Target, a GFA family protein from Pseudomonas: MTEVYQGSCLCTAIRYELLTTPKAVTHCHCAQCRKGHGAAFASYASVPRSALRILNGAEYITQYSSSESVLREFCARCGSTLFWSRSQGEFTDWVSIALGTLD

Starting binder, a nanobody numbered sequentially along its chain: QVQLVESGGGLVQAGGSLRLSCTASGYTSSILDIAWYRQAPGKERELVAAILSDGTTYYADSVKGRFTISRDNTKNTVSLQMDSLKPEDTAVYYCNANTRRGPRYRYGNFWGQGTQVTVSS

Predicted structure:
Amino acid sequence: MTEVYQGSCLCTAIRYELLTTPKAVTHCHCAQCRKGHGAAFASYASVPRSALRILNGAEYITQYSSSESVLREFCARCGSTLFWSRSQGEFTDWVSIALGTLD
Amino acid sequence: QVQLVESGGGLVQAGGSLRLSCTASGYTSSILDIAWYRQAPGKERELVAAILSDGTTYYADSVKGRFTISRDNTKNTVSLQMDSLKPEDTAVYYCNANTRRGPRYRYGNFWGQGTQVTVSS
Repeated sequence: MTEVYQGSCLCTAIRYELLTTPKAVTHCHCAQCRKGHGAAFASYASVPRSALRILNGAEYITQYSSSESVLREFCARCGSTLFWSRSQGEFTDWVSIALGTLD
Repeated sequence: QVQLVESGGGLVQAGGSLRLSCTASGYTSSILDIAWYRQAPGKERELVAAILSDGTTYYADSVKGRFTISRDNTKNTVSLQMDSLKPEDTAVYYCNANTRRGPRYRYGNFWGQGTQVTVSS
């Protein structure tokens, strides 16, 4: 059974789906995640990058390179943090979803 | 800009078959991740099937075993073979393309205009 998960940013301009169940729920307390989310920790779960589909608002997805190998993506309209991924090294074929954006 | 054209919709009796096609054209530098969605009146649009650039396929549980998604040899056309159709498959079927191909590529998202499928009892 393939379960489809849906998510969105705060202003709903960006809507996405996950074609697979997100895996490996992680609560990250590192300094970058705390600053990136404005929170005591960030909660993520991961899917293969190919399982993430953007349904609306692709033009509002903005990337920030927080290091040589880390990309953080957020909505240009409302600022909601959406995705975390590696741009090089291991696991470049995965993307982490900010759990609070799941509907 | 990527443009998607759906074809193959129509009226068919329950138990019958239809084959939908989605042809991508326009500015495309790579093989696209393509999905079919459907929307019945008064309902939310829902995923039906997807075929990724690496050939991986996904199916909604409601169509698994009855529908088959495939890509042609030129890789510009994606087909949805719909067998054993039921009245509840009646909907407008939409083709959707996502164009991201790596971590630093901008996201692209394109929808076709839709094709009506009507299954009568």

The site centered on the target's strand running from L52 to L55. In the starting model, target R53 hydrogen-bonded with binder Y37 and N96 and packed against binder A35 and N98. The backbone of target I54 and L55 made hydrogen bonds with binder N98, N109 and W111. On one side, the nanobody's CDR2 and framework met target V4, L19, T20 and S50. On the other, CDR3 reached target I61, Q63, S65 and E73.

All structures and binding effects here were computed, and experiments would be needed to confirm them. Each design was built on the incumbent, the best design up to that point, and compared with it.

## Design 1: N98D

In the presence of N98D, predicted binding was greatly diminished. Binder N98, in CDR3, had packed against target R53 and hydrogen-bonded to the backbone of target I54, whereas the variant could not be placed with confidence. Aspartate is nearly the same shape but lacks the amide NH2, so it probably could not donate that bond. The starting design remained the incumbent.

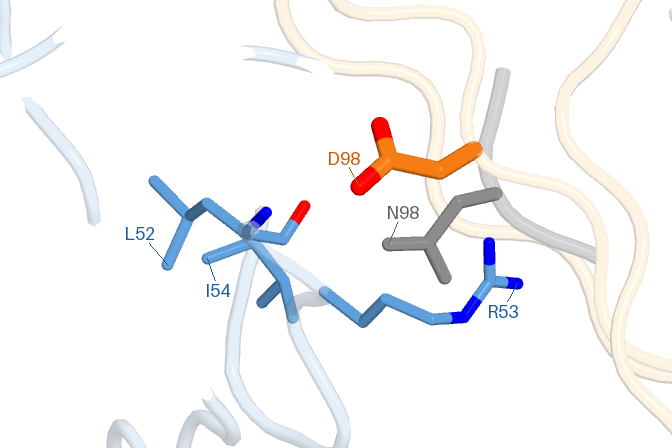
N98D beside target L52, R53 and I54, with the old side chain in gray, the new one in orange and target residues in blue. Each close-up shows one of several predicted models, with close polar atoms joined by dashes; the text goes by what most predictions agree on, which may be fewer bonds.

## Design 2: N98W/N109W

Binding-wise, the N98W/N109W variant was predicted to be severely impaired, and it was dropped. These CDR3 asparagines had hydrogen-bonded to the backbone of target I54 and L55, respectively. No reliable pose emerged with the tryptophans. Large rings may have crowded the strand, though neither mutation could be blamed individually.

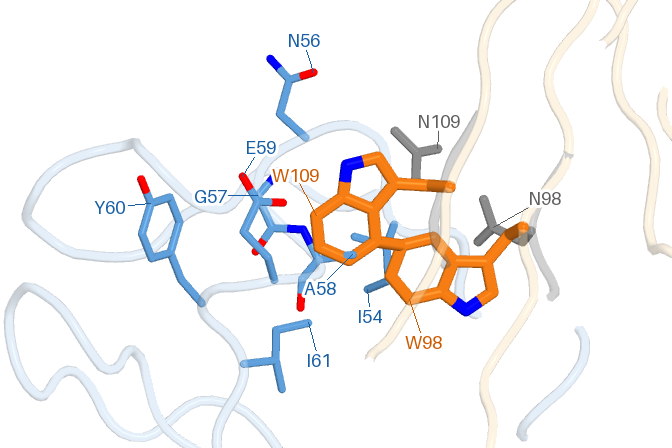
N98W/N109W laid onto the earlier design's pose, near target I54 and N56 through I61.

## Design 3: R100L

R100L, placed in the incumbent, seemed unfavorable to predicted binding and was not kept. Binder R100, in CDR3, had made no consistent contact with the target, yet the leucine variant had no dependable pose. The contacts did not explain the loss.

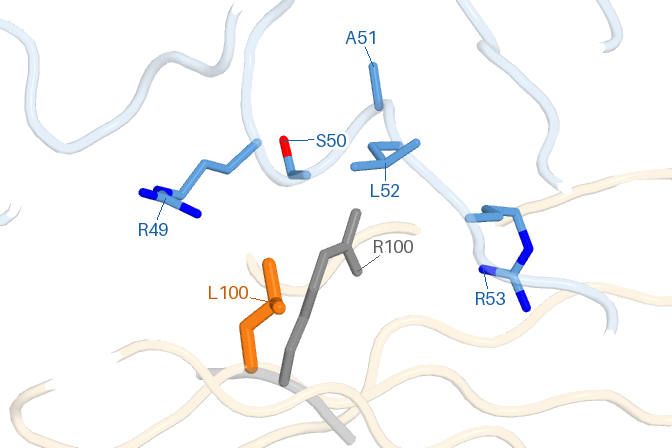
R100L near target R49 through R53.

## Design 4: N98Y

In the model, N98Y rendered the binder far less sticky toward the target, and it was discarded. The asparagine's contacts with target R53 and I54 gave way to an uncertain pose. Tyrosine can donate a hydrogen bond, but from the end of a long, rigid side chain, so this position probably required the right reach as well as a donor.

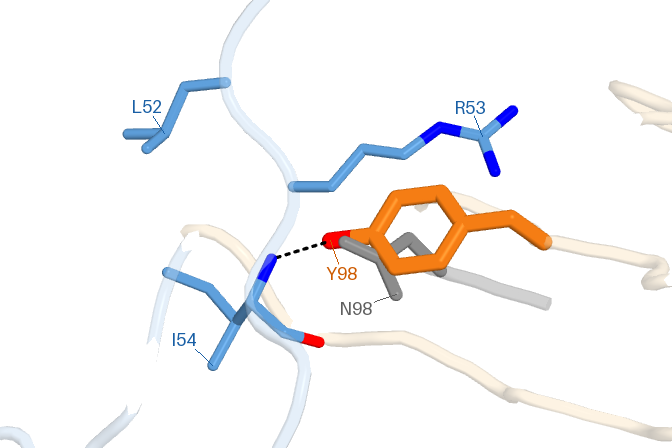
N98Y beside target L52, R53 and I54.

## Design 5: L52M

With L52M present, predicted binding was enhanced, and this design became the incumbent. In CDR2, the leucine had packed against target S50. Methionine kept that contact and also reached target R53, plausibly because its longer, unbranched chain could follow the surface.

Elsewhere, binder Y58 gained packing on target A51, binder N98 gained packing on target I54, and the backbone of binder Y59 hydrogen-bonded to target T2. Binder W111 stopped packing on target L55.

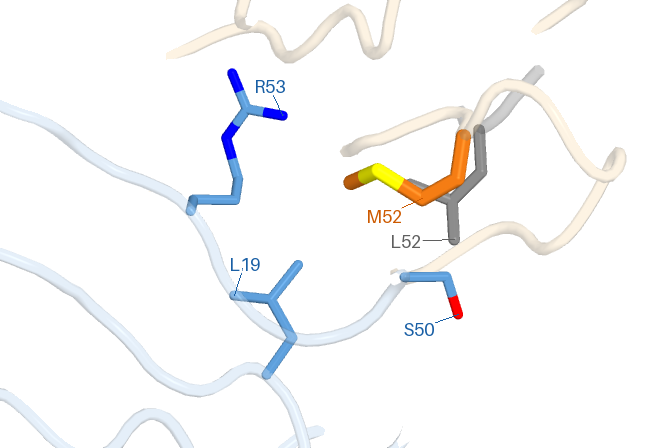
L52M with target L19, S50 and R53.

## Design 6: Y59S/N98M

For binding, the Y59S/N98M variant was computed to be much impaired, and it was set aside. Binder Y59 had bonded to target T2 through its backbone, which serine could in principle also do, while methionine had no side-chain donor to offer target I54. The pose was unresolved. Earlier results made N98M the likelier cause, but the pair was not separated.

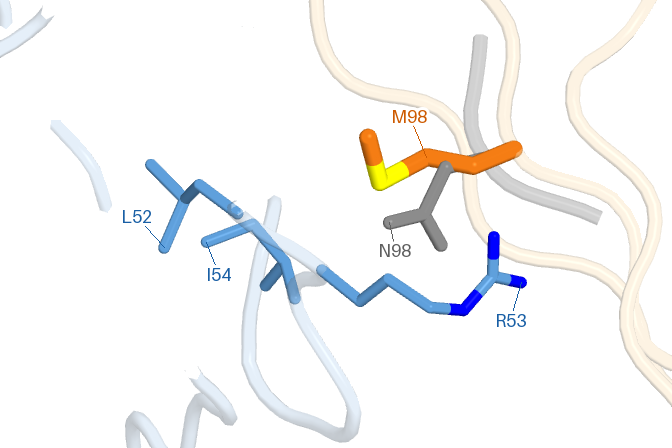
N98M beside target L52, R53 and I54.

## Design 7: Y105P

Introducing Y105P into the incumbent appeared unfavorable to modelled binding, so the tyrosine stayed. This CDR3 position kept its backbone hydrogen bond to target Q63, but neighboring binder R106 lost its bond to the backbone of target E59. Proline may have constrained the loop awkwardly, although the contacts offered little direct evidence.

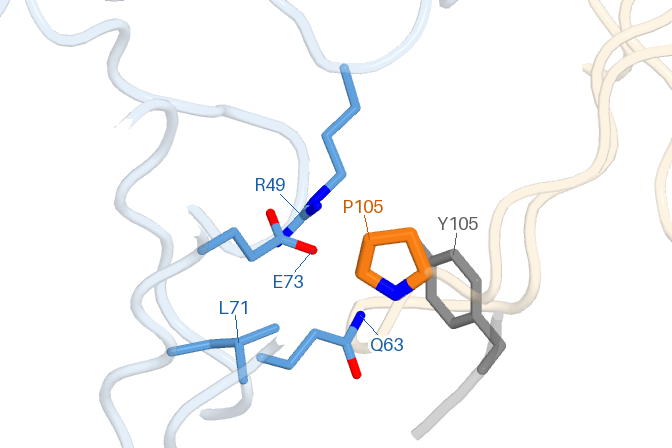
Y105P near target R49, Q63, L71 and E73, with the old binder laid onto the new pose.

## Design 8: A97S/P103H

A97S/P103H was predicted to make the binder far less sticky, and neither mutation was retained. In the incumbent, binder A97 only grazed target R53, and binder P103 only grazed target L71. The variant had no trustworthy pose. Such slight contacts could not account for the loss, which may instead have reflected a change in CDR3 shape.

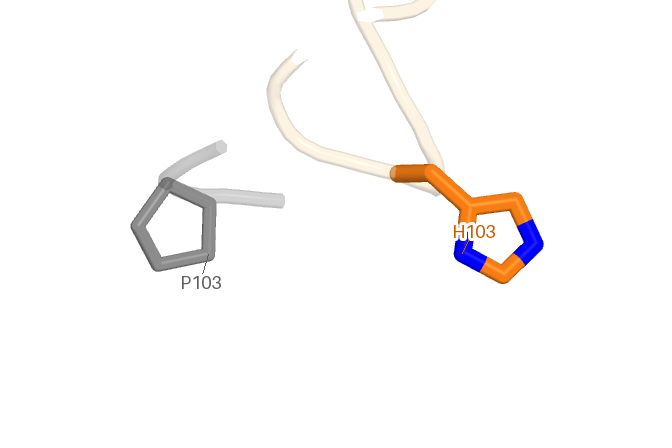
P103H laid onto the earlier design's pose, with no target residue close enough to draw.

## Design 9: L32M

In the presence of L32M, predicted binding appeared essentially unaffected, and the incumbent stood. Neither side chain at this CDR1 position touched the target consistently. The bond from binder R106 to target E59 disappeared here too, suggesting that its loss alone was a poor explanation for any decline.

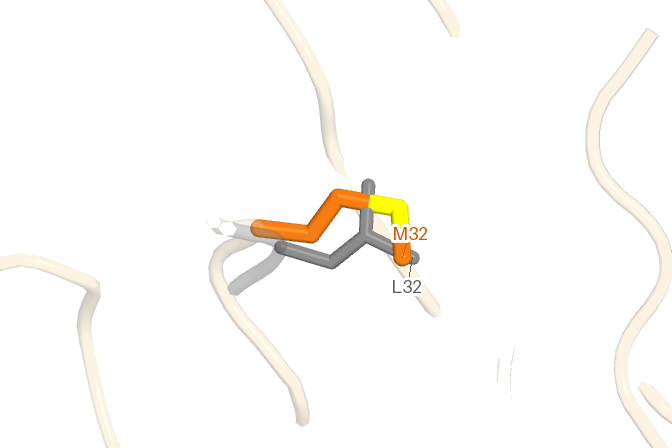
L32M, with no target residue close enough to draw.

## Design 10: N109Y

Binding-wise, the N109Y variant was impaired in the prediction and was not adopted. Binder N109 had packed on target L55 and hydrogen-bonded to its backbone. Tyrosine spread across target L55, N56, G57 and A58 and bonded to the G57 backbone instead, while binder R106 again lost its bond. The broader contact apparently did not make up for the short polar link to the strand.

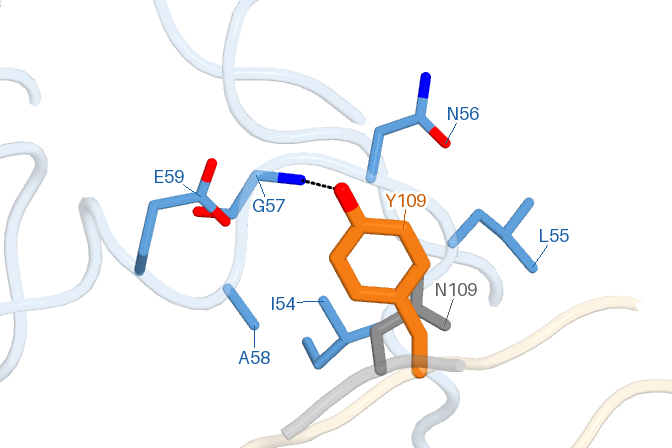
N109Y beside target I54 through E59.

## Design 11: N98E

Placed in the incumbent, N98E seemed highly unfavorable to computed binding and was rejected. The asparagine had packed on target R53 and I54 and bonded to the I54 backbone, but the glutamate variant found no convincing pose. Like aspartate, it brought a negative charge near target R53 to no benefit, consistent with a need for a compact hydrogen-bond donor.

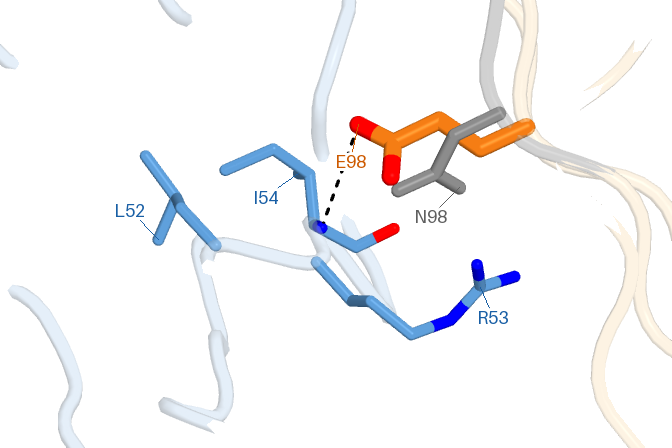
N98E beside target L52, R53 and I54.

## Design 12: Y58G/R106I

In the model, Y58G/R106I left the binder much less sticky toward the target, and the incumbent was kept. Binder Y58, in CDR2, had packed on target L19 and A51, and binder R106 had bonded to the E59 backbone. The variant's placement was uncertain. Since R106's bond had seemed dispensable, removal of the aromatic ring was the more plausible cause, though it was not tested alone.

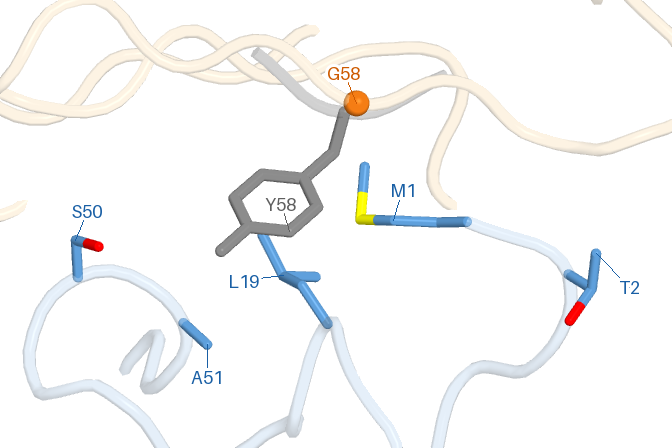
Y58G near target M1, T2, L19, S50 and A51.

## Design 13: Y107F/N109L

With Y107F/N109L in CDR3, predicted binding was diminished, and the pair was not carried forward. Binder Y107 had packed on target I54, A58, I61 and E73 and hydrogen-bonded to E73. Phenylalanine, lacking the hydroxyl, only packed, against target I54, I61 and F83. The new leucine lay on target L55, N56 and A58 without the asparagine's bond to the L55 backbone.

Binder Y58, Y59 and R106 also lost contacts with target A51, T2 and E59, respectively. Either mutation could have contributed.

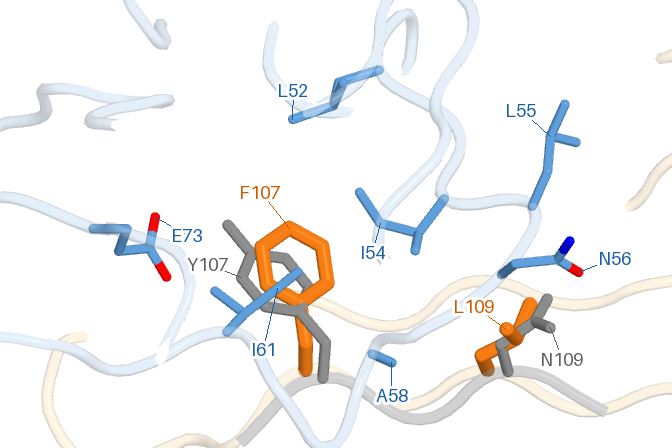
Y107F/N109L among target I54, L55, N56, A58, I61 and E73.

## Design 14: N109L

As for binding, N109L alone was predicted to be impaired, and the asparagine stayed. Leucine gave up both the packing and the hydrogen bond with target L55, touching only target A58. Binder Y107 lost its contact with A58, and binder R106 its bond to E59. N109L was thus enough to cause a decline, leaving the cost of Y107F unsettled. As with tyrosine, the missing L55 bond was a likely reason.

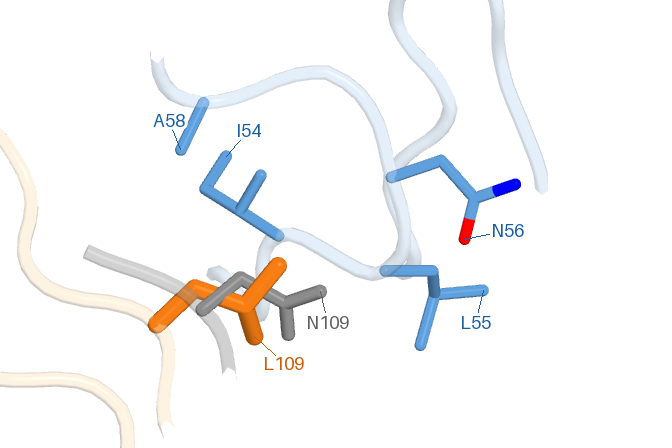
N109L beside target I54, L55, N56 and A58.

## Design 15: Y107H

It seemed that Y107H was largely inconsequential for predicted binding, so the incumbent was unchanged. Histidine kept the packing on target I54 and I61 and the hydrogen bond to target E73, but no longer packed on A58 or E73. Binder R100 and W111 gained packing on target R49 and L55, respectively, and binder R106 lost its bond. A smaller ring apparently sufficed when it could still hydrogen-bond.

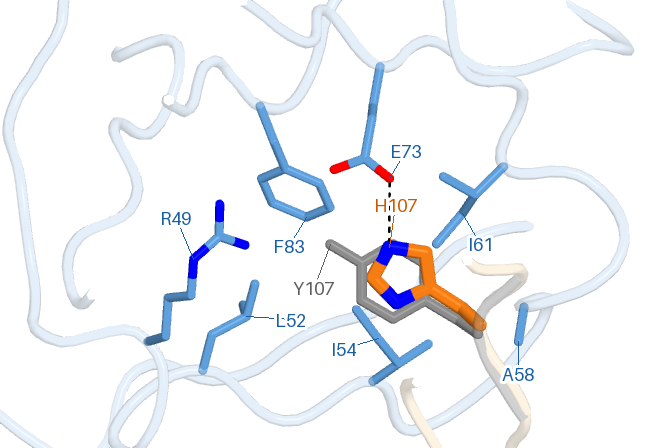
Y107H among target L52, I54, A58, I61, E73 and F83.

## Design 16: G108P

G108P rendered the modelled binder far less sticky, and it was dropped. The glycine had made only glancing contact with target A58, and the proline variant could not be reliably positioned. Glycine allows backbone angles that proline forbids, so the mutation may have distorted CDR3 between binder Y107 and N109, both of which engaged the target.

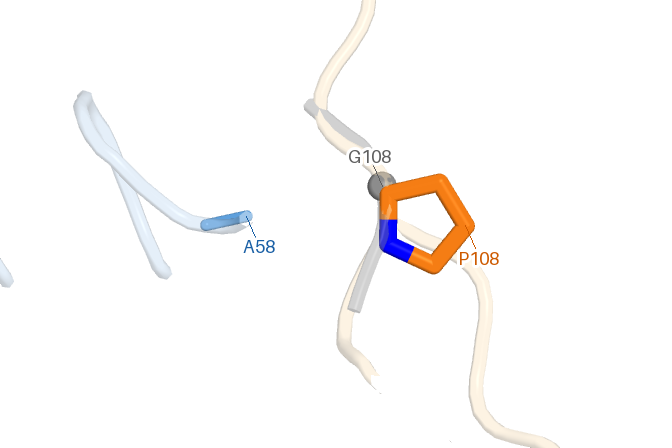
G108P beside target A58.

## Design 17: Y58W

In the presence of Y58W, computed binding appeared about the same, and the tyrosine was retained. Tryptophan kept the packing on target L19, exchanged target A51 for T2 and V4, and hydrogen-bonded to the L19 backbone. Binder M52 gained packing on L19 and binder K64 a bond to T2, while binder Y59 and R106 lost their bonds. This patch seemed to accommodate either aromatic ring.

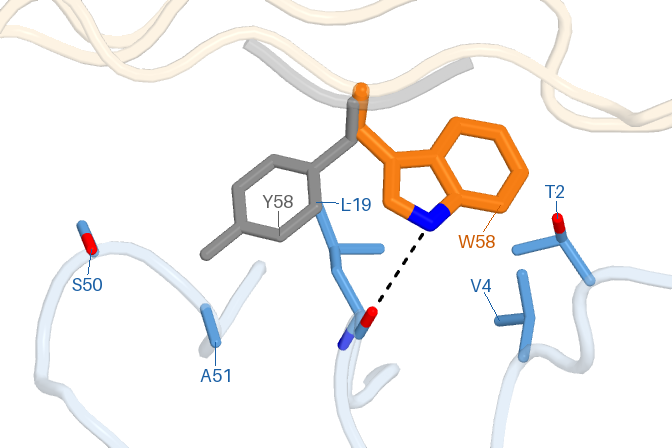
Y58W with target T2, V4, L19, S50 and A51.

## Design 18: Y105F/N109R

Binding-wise, the Y105F/N109R variant was predicted to be heavily impaired, and it was discarded. Binder position 105 lost its backbone bond to target Q63 and packed on target R49 instead. The arginine lay against target A58 and E59, without the bond to L55.

The changes spread further. Binder D33 and Y107 gained packing on target S50 and L52, but binder A35 and Y37 lost contacts with target R53, and binder Y58 lost its packing on target L19. This suggested a shifted interface, which could not be assigned to either mutation alone.

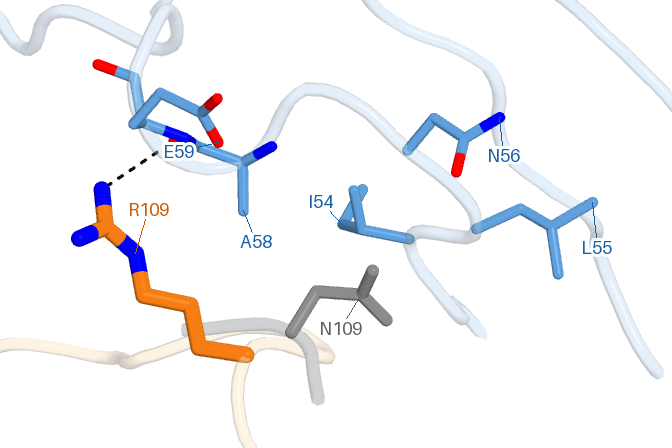
N109R beside target I54, L55, N56, A58 and E59.

## Design 19: D33S/S53R

D33S/S53R, placed in the incumbent, seemed favorable to predicted binding, and this design took its place. Binder D33, in CDR1, had scarcely touched target R53 despite their opposite charges. Serine hydrogen-bonded to that arginine through both its side chain and its backbone. In CDR2, binder S53 had made no stable contact, and the arginine replacing it only brushed target S50.

Binder L32, L47 and A50 gained packing on target S50, V4 and L19, respectively. Binder Y58, Y59 and N98 lost the contacts they had gained with L52M. The new bonds pointed to D33S as the main contributor, but neither mutation was tested alone.

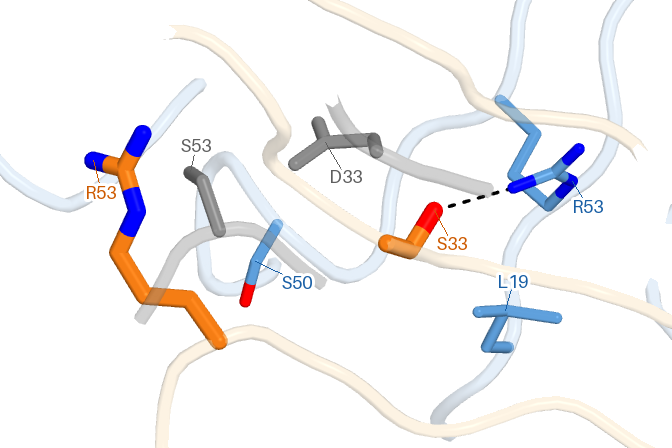
D33S/S53R with target L19, S50 and R53.

## The resulting design

The best design overall carried D33S/L52M/S53R: QVQLVESGGGLVQAGGSLRLSCTASGYTSSILSIAWYRQAPGKERELVAAIMRDGTTYYADSVKGRFTISRDNTKNTVSLQMDSLKPEDTAVYYCNANTRRGPRYRYGNFWGQGTQVTVSS

It was predicted to bind far better than the starting nanobody, although confidence in its modelled interface was only moderate.

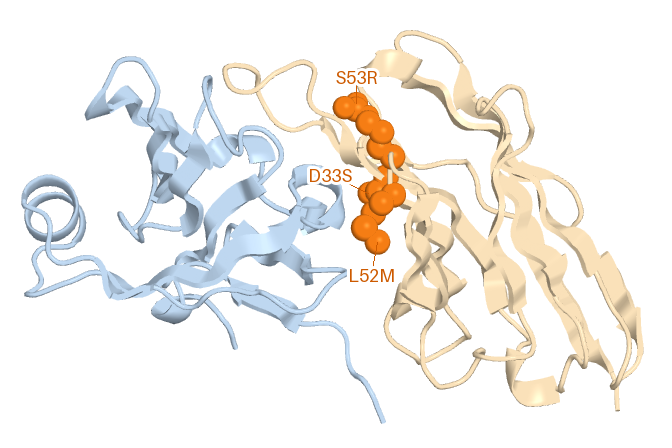
The whole final complex, with the target in pale blue, the binder in pale orange and side chains that differ from the start as orange spheres.

## What this target wants

The predictions favored compact polar residues along the target's R53 to L55 strand. In the final model, binder S33, Y37 and N96 hydrogen-bonded to target R53, and binder N98 and N109 bonded to the backbone of I54 and L55. Every design that replaced either of those last two asparagines fared worse, and at position 98 far worse.

Beside the strand, the predictions favored methionine at binder 52, packing on target L19, T20, S50 and A51, and tyrosine or tryptophan at binder 58, over target V4 and L19. At binder 107, tyrosine and histidine both served, lying on target I54 and I61 while hydrogen-bonding to E73. Arginine was preferred to leucine at binder 100, and in the final model it formed a salt bridge with target E73, despite lying close to the like-charged R49.

The predictions disfavored acidic or bulky side chains at binder 98, larger or hydrophobic replacements at 109, and proline at 105 or 108. On this surface, they rewarded keeping the hydrogen bonds to the strand more than simply adding contact.